A glutamate projected from a helix otherwise rich in small side chains, and around it lay the site this nanobody addressed. The target was a PASTA domain-containing protein from Sciscionella, possibly a single domain of it. The structures and binding effects described here, however believable, were computed and never measured.

Target sequence: MSHDDRVEVPDVTGLGAVEACGAVRAAGLSPRGPQHAPEPIDGTIIQQDPAPGVSVNIGNDVTLWSDNGRAAQEVLDPDLSTATAPMT

Starting nanobody: DVQLVESGGGLVQPGGSLRLSCAASESISGILLMAWYRQGPGEQRELVAVILSNGGTDYADSVKGRFTISRDNAKNMVYLLMSNLRPEDTAVYYCNRSPYGPWGQGTQVTVSS

Backbone model:
Amino acid sequence: MSHDDRVEVPDVTGLGAVEACGAVRAAGLSPRGPQHAPEPIDGTIIQQDPAPGVSVNIGNDVTLWSDNGRAAQEVLDPDLSTATAPMT
Amino acid sequence: DVQLVESGGGLVQPGGSLRLSCAASESISGILLMAWYRQGPGEQRELVAVILSNGGTDYADSVKGRFTISRDNAKNMVYLLMSNLRPEDTAVYYCNRSPYGPWGQGTQVTVSS
Repeated sequence: MSHDDRVEVPDVTGLGAVEACGAVRAAGLSPRGPQHAPEPIDGTIIQQDPAPGVSVNIGNDVTLWSDNGRAAQEVLDPDLSTATAPMT
Repeated sequence: DVQLVESGGGLVQPGGSLRLSCAASESISGILLMAWYRQGPGEQRELVAVILSNGGTDYADSVKGRFTISRDNAKNMVYLLMSNLRPEDTAVYYCNRSPYGPWGQGTQVTVSS
């Protein structure tokens, strides 16, 4: 049972990508794009995982989706099966 | 809307130090993120440093180890201590909570030999 080095995931949706990644790092966490992509650098963050307020270990990844700046595969929506797990 | 007024800029030689101040018109204690940005001549405005309400910080790679952001929620102040300044740090510096504005007048920092 480990109690040390837990942090709450900050709520970064609605922030610009650069600010969101900065906030995630400032919280002691690691920002990433979906499927191990590099962190987003443009646009506004529209989705994150884990959800805000979730308690995680320091250094844990936080996956961020941006609305328009870095659509490596054109559109964020086509990555639902790979970037955002469908809810059953 | 919170009004933010930047101050503390000036002319400094390379290697010098300055402390920038950002005075907020309203309480910042409930604001998750406060940040410093800068815009150099002919350049896009870029994020320099962020500070969370819990005190966590992060910095652009170009300033890491040289700049320190801090906040004083009781005084509604955010600070940027800049050390070992370089000509590339020449810019108008802005504080804000958002990249979308509104932006204040900023404070000019000029690093020149």

Numbering ran sequentially along each chain, without an antibody scheme. The target's Glu19 made a hydrogen bond with the binder's framework Tyr37 and also met its Leu33, Leu47 and Pro99. Along the same helix, the binder's CDR2 covered the target's Gly22, Ala23, Arg25, Ala26 and Ala27. Each mutant carried one edit to the binder and was compared with the incumbent, the top-ranked design at that point.

With p.Gly56Leu, predicted binding was weaker. Gly56, in CDR2, had only grazed the target's Ala26, and the mutant could not be placed reliably on the target. So faint a contact explained little, but glycine takes up minimal room and permits unusual backbone angles, and either property may have mattered.

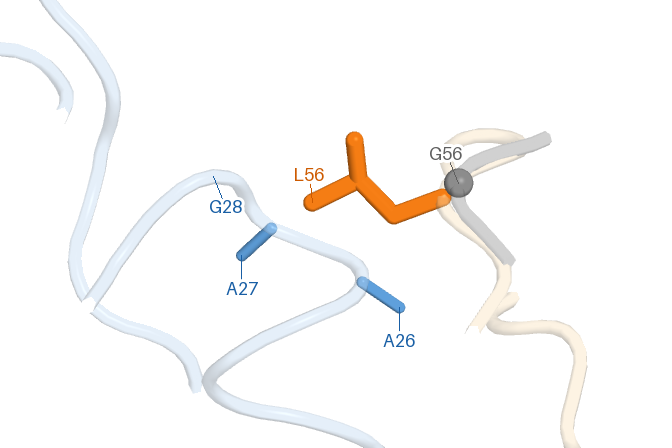
The edit p.Gly56Leu overlaid on the incumbent's pose near Ala26 and Ala27, with the old residue gray, the new one orange and target residues blue. These views use one predicted model apiece and draw its polar contacts as dashes; the text counts only contacts that most of the models share.

The CDR3 edit p.Tyr100Lys ranked worse. Tyr100 had formed a hydrogen bond with the target's Thr44, whereas the lysine mutant had no dependable binding mode. The edit removed a ring and added a positive charge together; one possibility was that the charge suited this spot poorly.

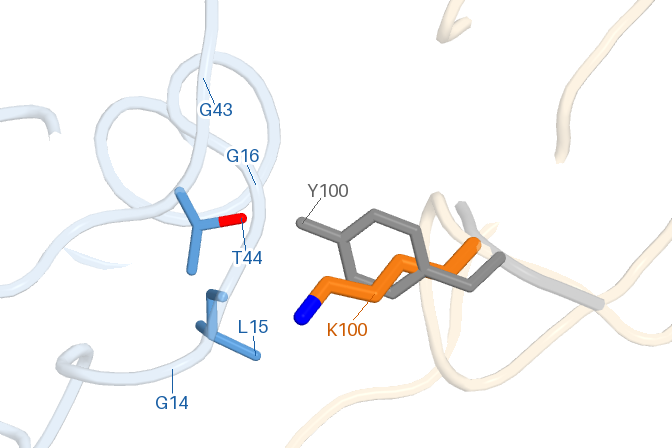
The edit p.Tyr100Lys overlaid near the target's Leu15 and Thr44.

In CDR1, p.Leu33Asn lowered predicted affinity. Leucine had rested against the target's Glu19 and Ala23, and with asparagine the docking became uncertain. A polar amide is probably a poor cover for an alanine methyl group and the carbon stem of a glutamate.

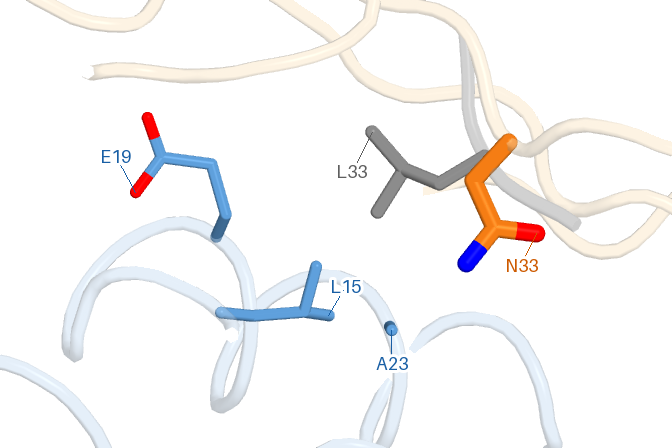
The edit p.Leu33Asn overlaid near the target's Leu15, Glu19 and Ala23.

Predicted affinity fell with p.Pro99Met. The CDR3 proline had lain against the target's Glu19, and no trustworthy complex emerged for the mutant. Methionine is also nonpolar, but it is long and flexible, so the compact ring or its restraint on the backbone may have been what counted.

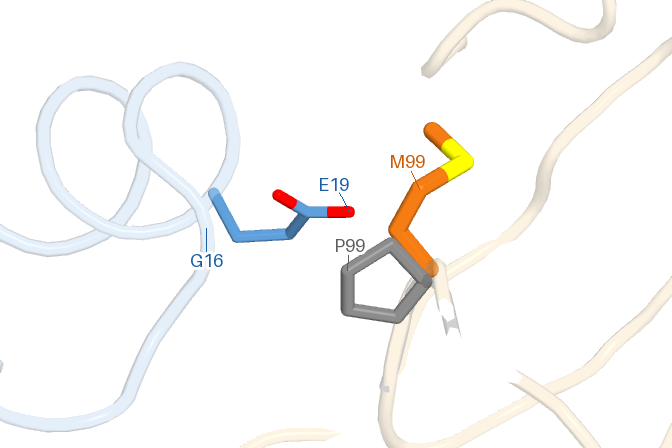
The edit p.Pro99Met overlaid beside the target's Gly16 and Glu19.

For p.Gly101Asn, predicted binding was much stronger, and the mutant became the incumbent. Neither glycine nor asparagine at this CDR3 position kept a consistent contact with the target. The new contact appeared elsewhere, between the binder's Leu32 and the target's Pro10. The effect was presumably indirect, perhaps through a better-ordered CDR3 that adjusted how the nanobody sat.

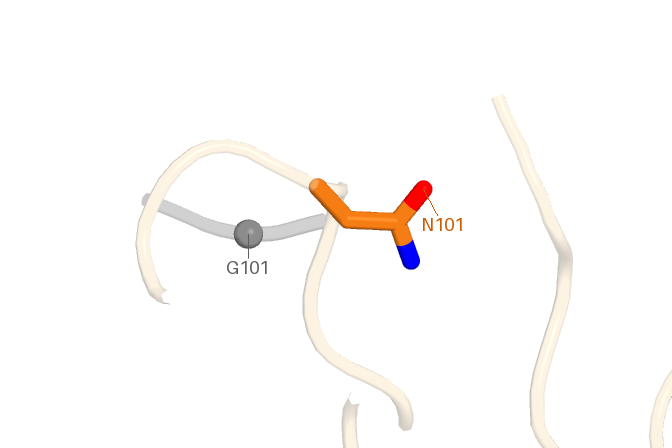
The edit p.Gly101Asn, with no target residue near enough to be drawn.

The edit p.Asp58Gly ranked far worse than this new incumbent. Asp58, in CDR2, had made a salt bridge with the target's Arg25 while also touching Gly22 and Ala26. Glycine offered neither a charge nor a side chain, and the model no longer settled on a pose. Losing the charge pair was a likely cause, although the lost packing could have contributed.

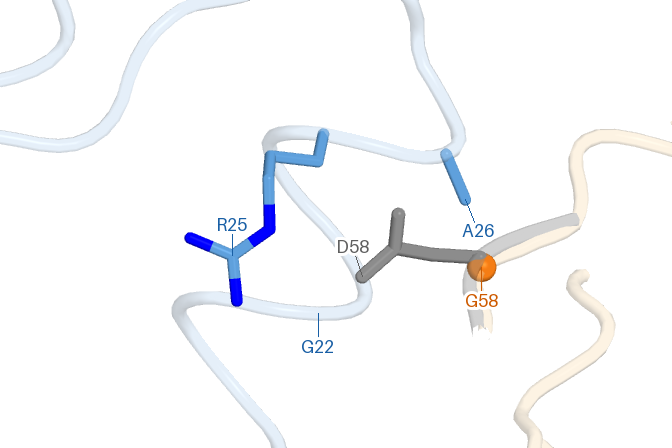
The edit p.Asp58Gly overlaid near the target's Gly22, Arg25 and Ala26.

Predicted affinity decreased sharply with p.Gly56Asn. The glycine's light touch on the target's Ala26 gave way to an unreliable complex. Since a polar side chain had now fared badly as well as a greasy one, the trouble seemed to lie in having a side chain there at all.

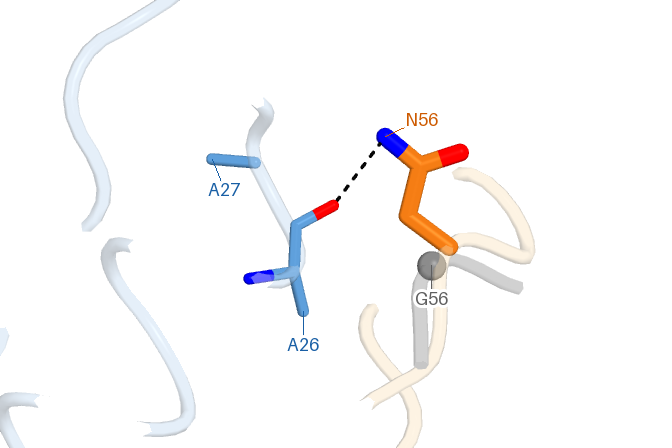
The edit p.Gly56Asn beside the target's Ala26 and Ala27.

In CDR2, p.Leu52Gly was expected to hurt binding greatly. Leu52 had spread across the target's Ala23, Ala26 and Ala27, and without it the nanobody's placement was in doubt. Alanines form a low, nonpolar surface, so the binder probably had to supply the bulk needed to shield them from water.

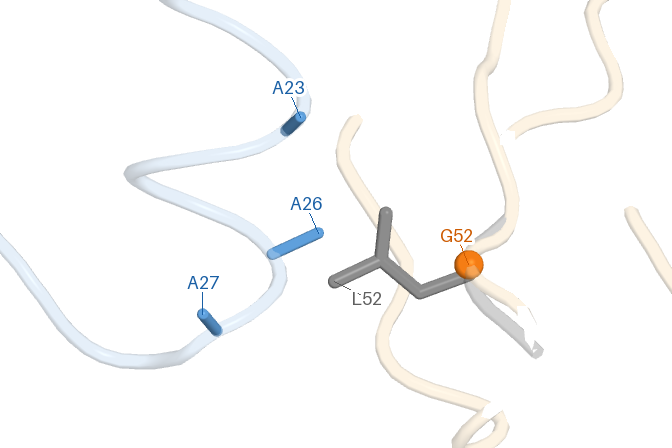
The edit p.Leu52Gly overlaid near the target's Ala23, Ala26 and Ala27.

The CDR1 edit p.Leu32Tyr made predicted binding far weaker. Leucine had nestled against the target's Pro10, but the tyrosine mutant lacked a credible pose. Aromatic rings often stack well on proline; here the larger, stiffer side chain may not have fitted the available space.

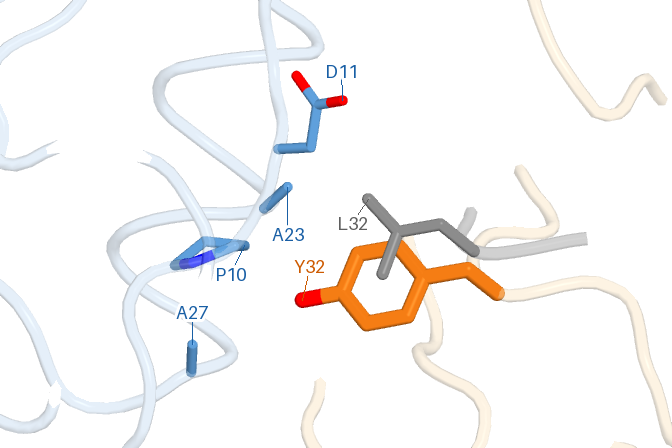
The edit p.Leu32Tyr among the target's Pro10, Asp11, Ala23 and Ala27.

With p.Val50Tyr, predicted affinity fell steeply. Val50, in CDR2, had sat on the target's Gly22, and the mutant could not be docked with any certainty. A glycine lets a partner come right up to the helix backbone, and a tyrosine in so close a fit would plausibly push the two proteins apart.

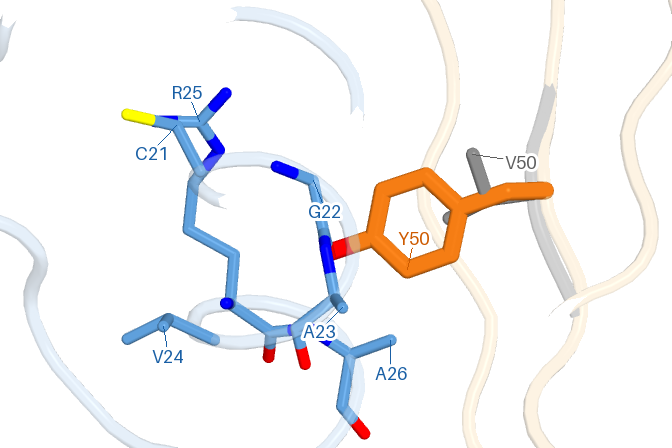
The edit p.Val50Tyr overlaid on the target helix around Gly22, Ala23 and Arg25.

The edit p.Gly56Ser ranked far worse. Once again, a marginal contact with the target's Ala26 was replaced by an ill-defined complex. Serine is among the smallest additions possible, which suggested either a very tight space or a backbone shape that only glycine adopts comfortably.

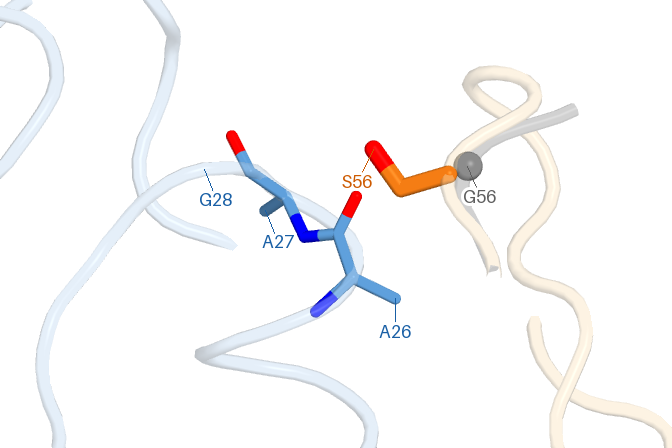
The edit p.Gly56Ser overlaid near the target's Ala26, Ala27 and Gly28.

Predicted affinity dropped heavily with p.Tyr100Arg. In the incumbent, the tyrosine both leaned on the target's Thr44 and hydrogen-bonded to it; with arginine, no convincing arrangement was found. This echoed the lysine result and hinted that long, positively charged side chains were unwelcome here, even on a target that is acidic overall.

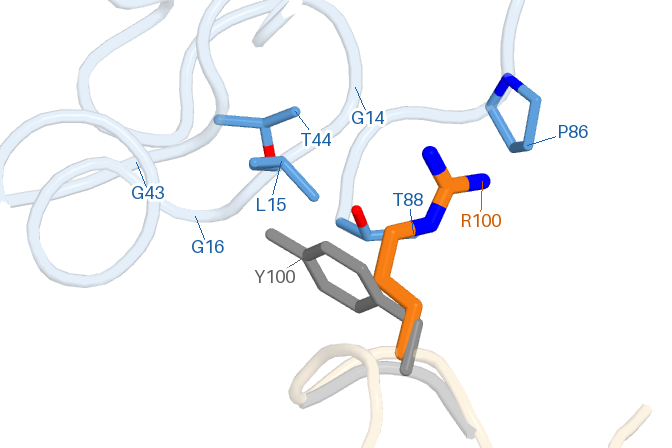
The edit p.Tyr100Arg near the target's Leu15, Thr44, Pro86 and Thr88.

For p.Leu32Trp, predicted binding was weaker. Tryptophan kept the leucine's contact with the target's Pro10 and also reached Leu15 and Ala23, so the contacts alone did not explain the decline. As with tyrosine, accommodating a large ring may have carried a cost, a reminder that touching more of a target need not mean fitting it better.

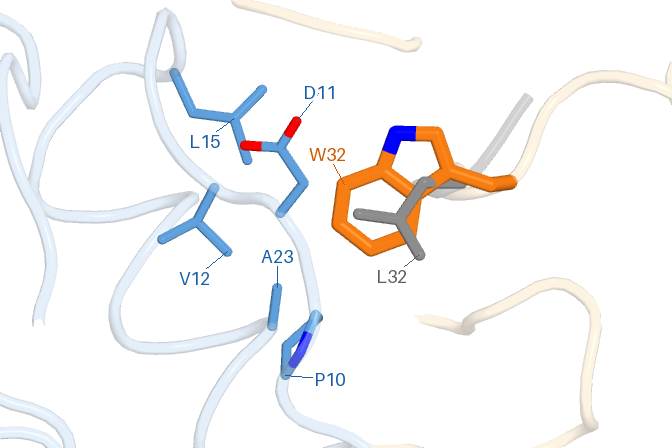
The edit p.Leu32Trp among the target's Pro10, Val12, Leu15 and Ala23.

The edit p.Leu52Thr decreased predicted affinity by a wide margin. Where leucine had covered the target's Ala23, Ala26 and Ala27, threonine left the binding mode unresolved. It is shorter and carries a hydroxyl, for which a patch of methyl groups probably offered no good partner.

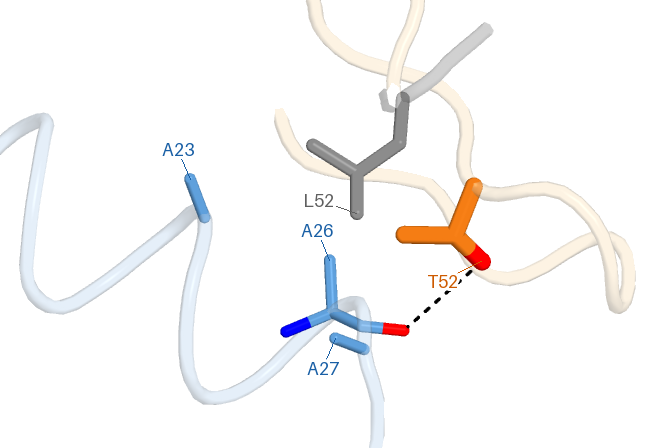
The edit p.Leu52Thr facing the target's Ala23, Ala26 and Ala27.

With p.Tyr100Asp, predicted affinity rose, and this mutant took over as the incumbent, with Asn101 retained. The tyrosine's hydrogen bond and packing with the target's Thr44 disappeared, and aspartate made no lasting contact in their place. Those interactions were evidently dispensable, and the contacts did not account for the gain. Taken with lysine and arginine, the result suggested that a short, acidic residue suited the loop or its surroundings better than a long, basic one.

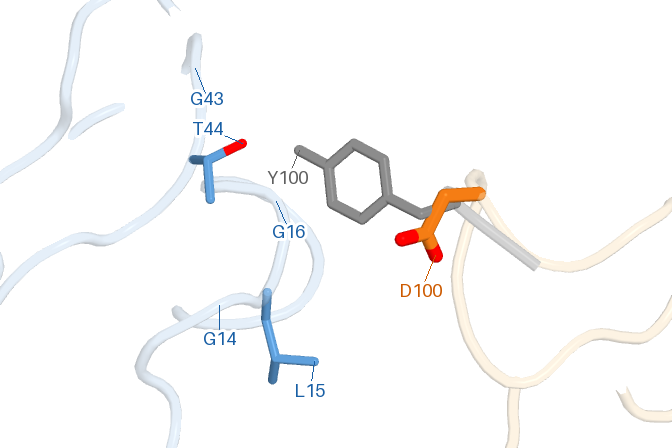
The edit p.Tyr100Asp near the target's Gly14, Leu15, Gly16 and Thr44.

The edit p.Leu52Trp was expected to hurt binding severely. Leucine's contacts with the target's Ala23, Ala26 and Ala27 gave way to a complex too uncertain to interpret. Tryptophan is amply hydrophobic, so its size and flat shape were the likelier problem on this shallow patch.

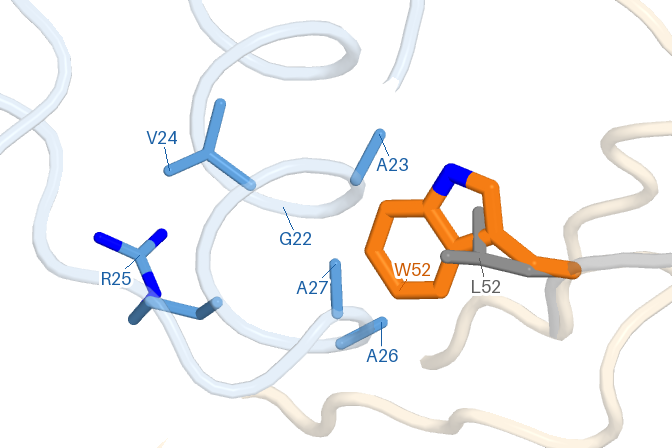
The edit p.Leu52Trp overlaid on the target helix from Gly22 to Ala27.

Predicted binding was stronger with p.Leu52Ile, which was carried forward into a new incumbent. Isoleucine met the same target residues as leucine, Ala23, Ala26 and Ala27, so the contacts did not distinguish them. It keeps leucine's size and nonpolar character but branches nearer the backbone, which may have given a snugger fit. Threonine branches there too, so branching alone was apparently insufficient.

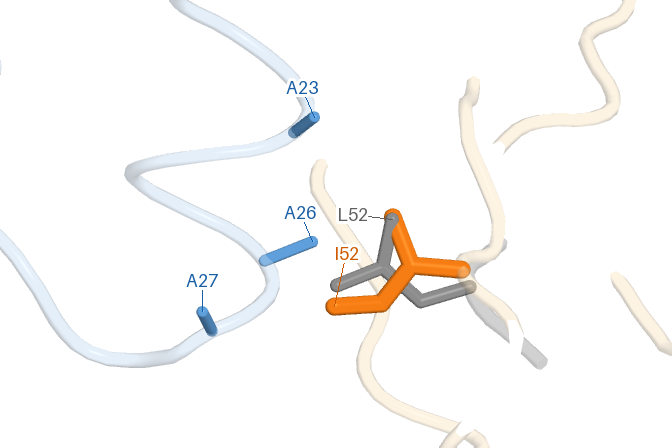
The edit p.Leu52Ile facing the target's Ala23, Ala26 and Ala27.

The edit p.Gly56Pro ranked far worse. Glycine had merely brushed the target's Ala26, yet the proline mutant had no well-supported pose. Proline restricts the backbone more than any other residue, and the result agreed with the idea that CDR2 needed glycine's freedom or small size here.

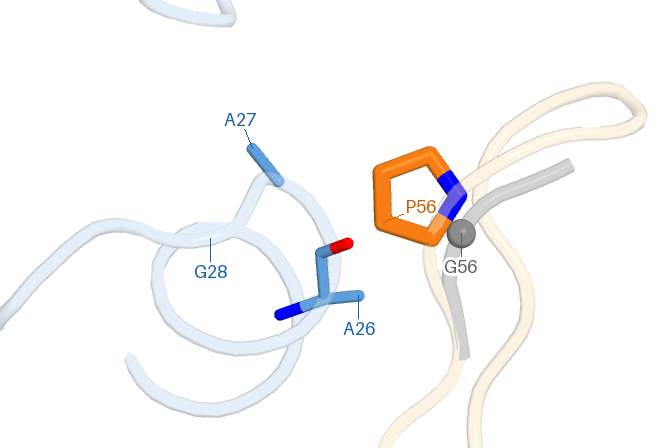
The edit p.Gly56Pro overlaid near the target's Ala26, Ala27 and Gly28.

The best design overall combined p.Gly101Asn, p.Tyr100Asp and p.Leu52Ile. It ranked far better than the starting nanobody, and its interface was predicted with confidence.

Final nanobody: DVQLVESGGGLVQPGGSLRLSCAASESISGILLMAWYRQGPGEQRELVAVIISNGGTDYADSVKGRFTISRDNAKNMVYLLMSNLRPEDTAVYYCNRSPDNPWGQGTQVTVSS

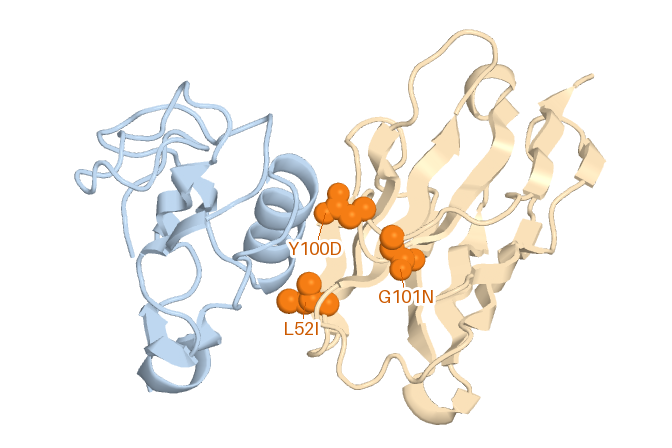
The whole final complex, with the target pale blue, the binder pale orange and the side chains that differ from the start as orange spheres.

Against this target, the predictions favored modest nonpolar side chains laid along the helix and its neighboring loop. The binder's Ile52 covered the target's Ala23, Ala26 and Ala27, Val50 sat on Gly22, Leu33 met Glu19 and Ala23, and Leu32 reached Pro10. Polar anchors accompanied them: the binder's Asp58 paired with the target's Arg25, and Tyr37 hydrogen-bonded to Glu19, with Pro99 resting on that same glutamate. Tyr37 and the framework's Leu47, which touched the target's Val18, were never varied, so their importance remained untested.

The predictions also favored glycine at binder position 56, and aspartate at 100 and asparagine at 101, although neither of these CDR3 residues held the target directly. They disfavored large aromatic rings at 32, 50 and 52, smaller or polar replacements at 33 and 52, methionine at 99, positive charge at 100, and removal of the acidic side chain at 58.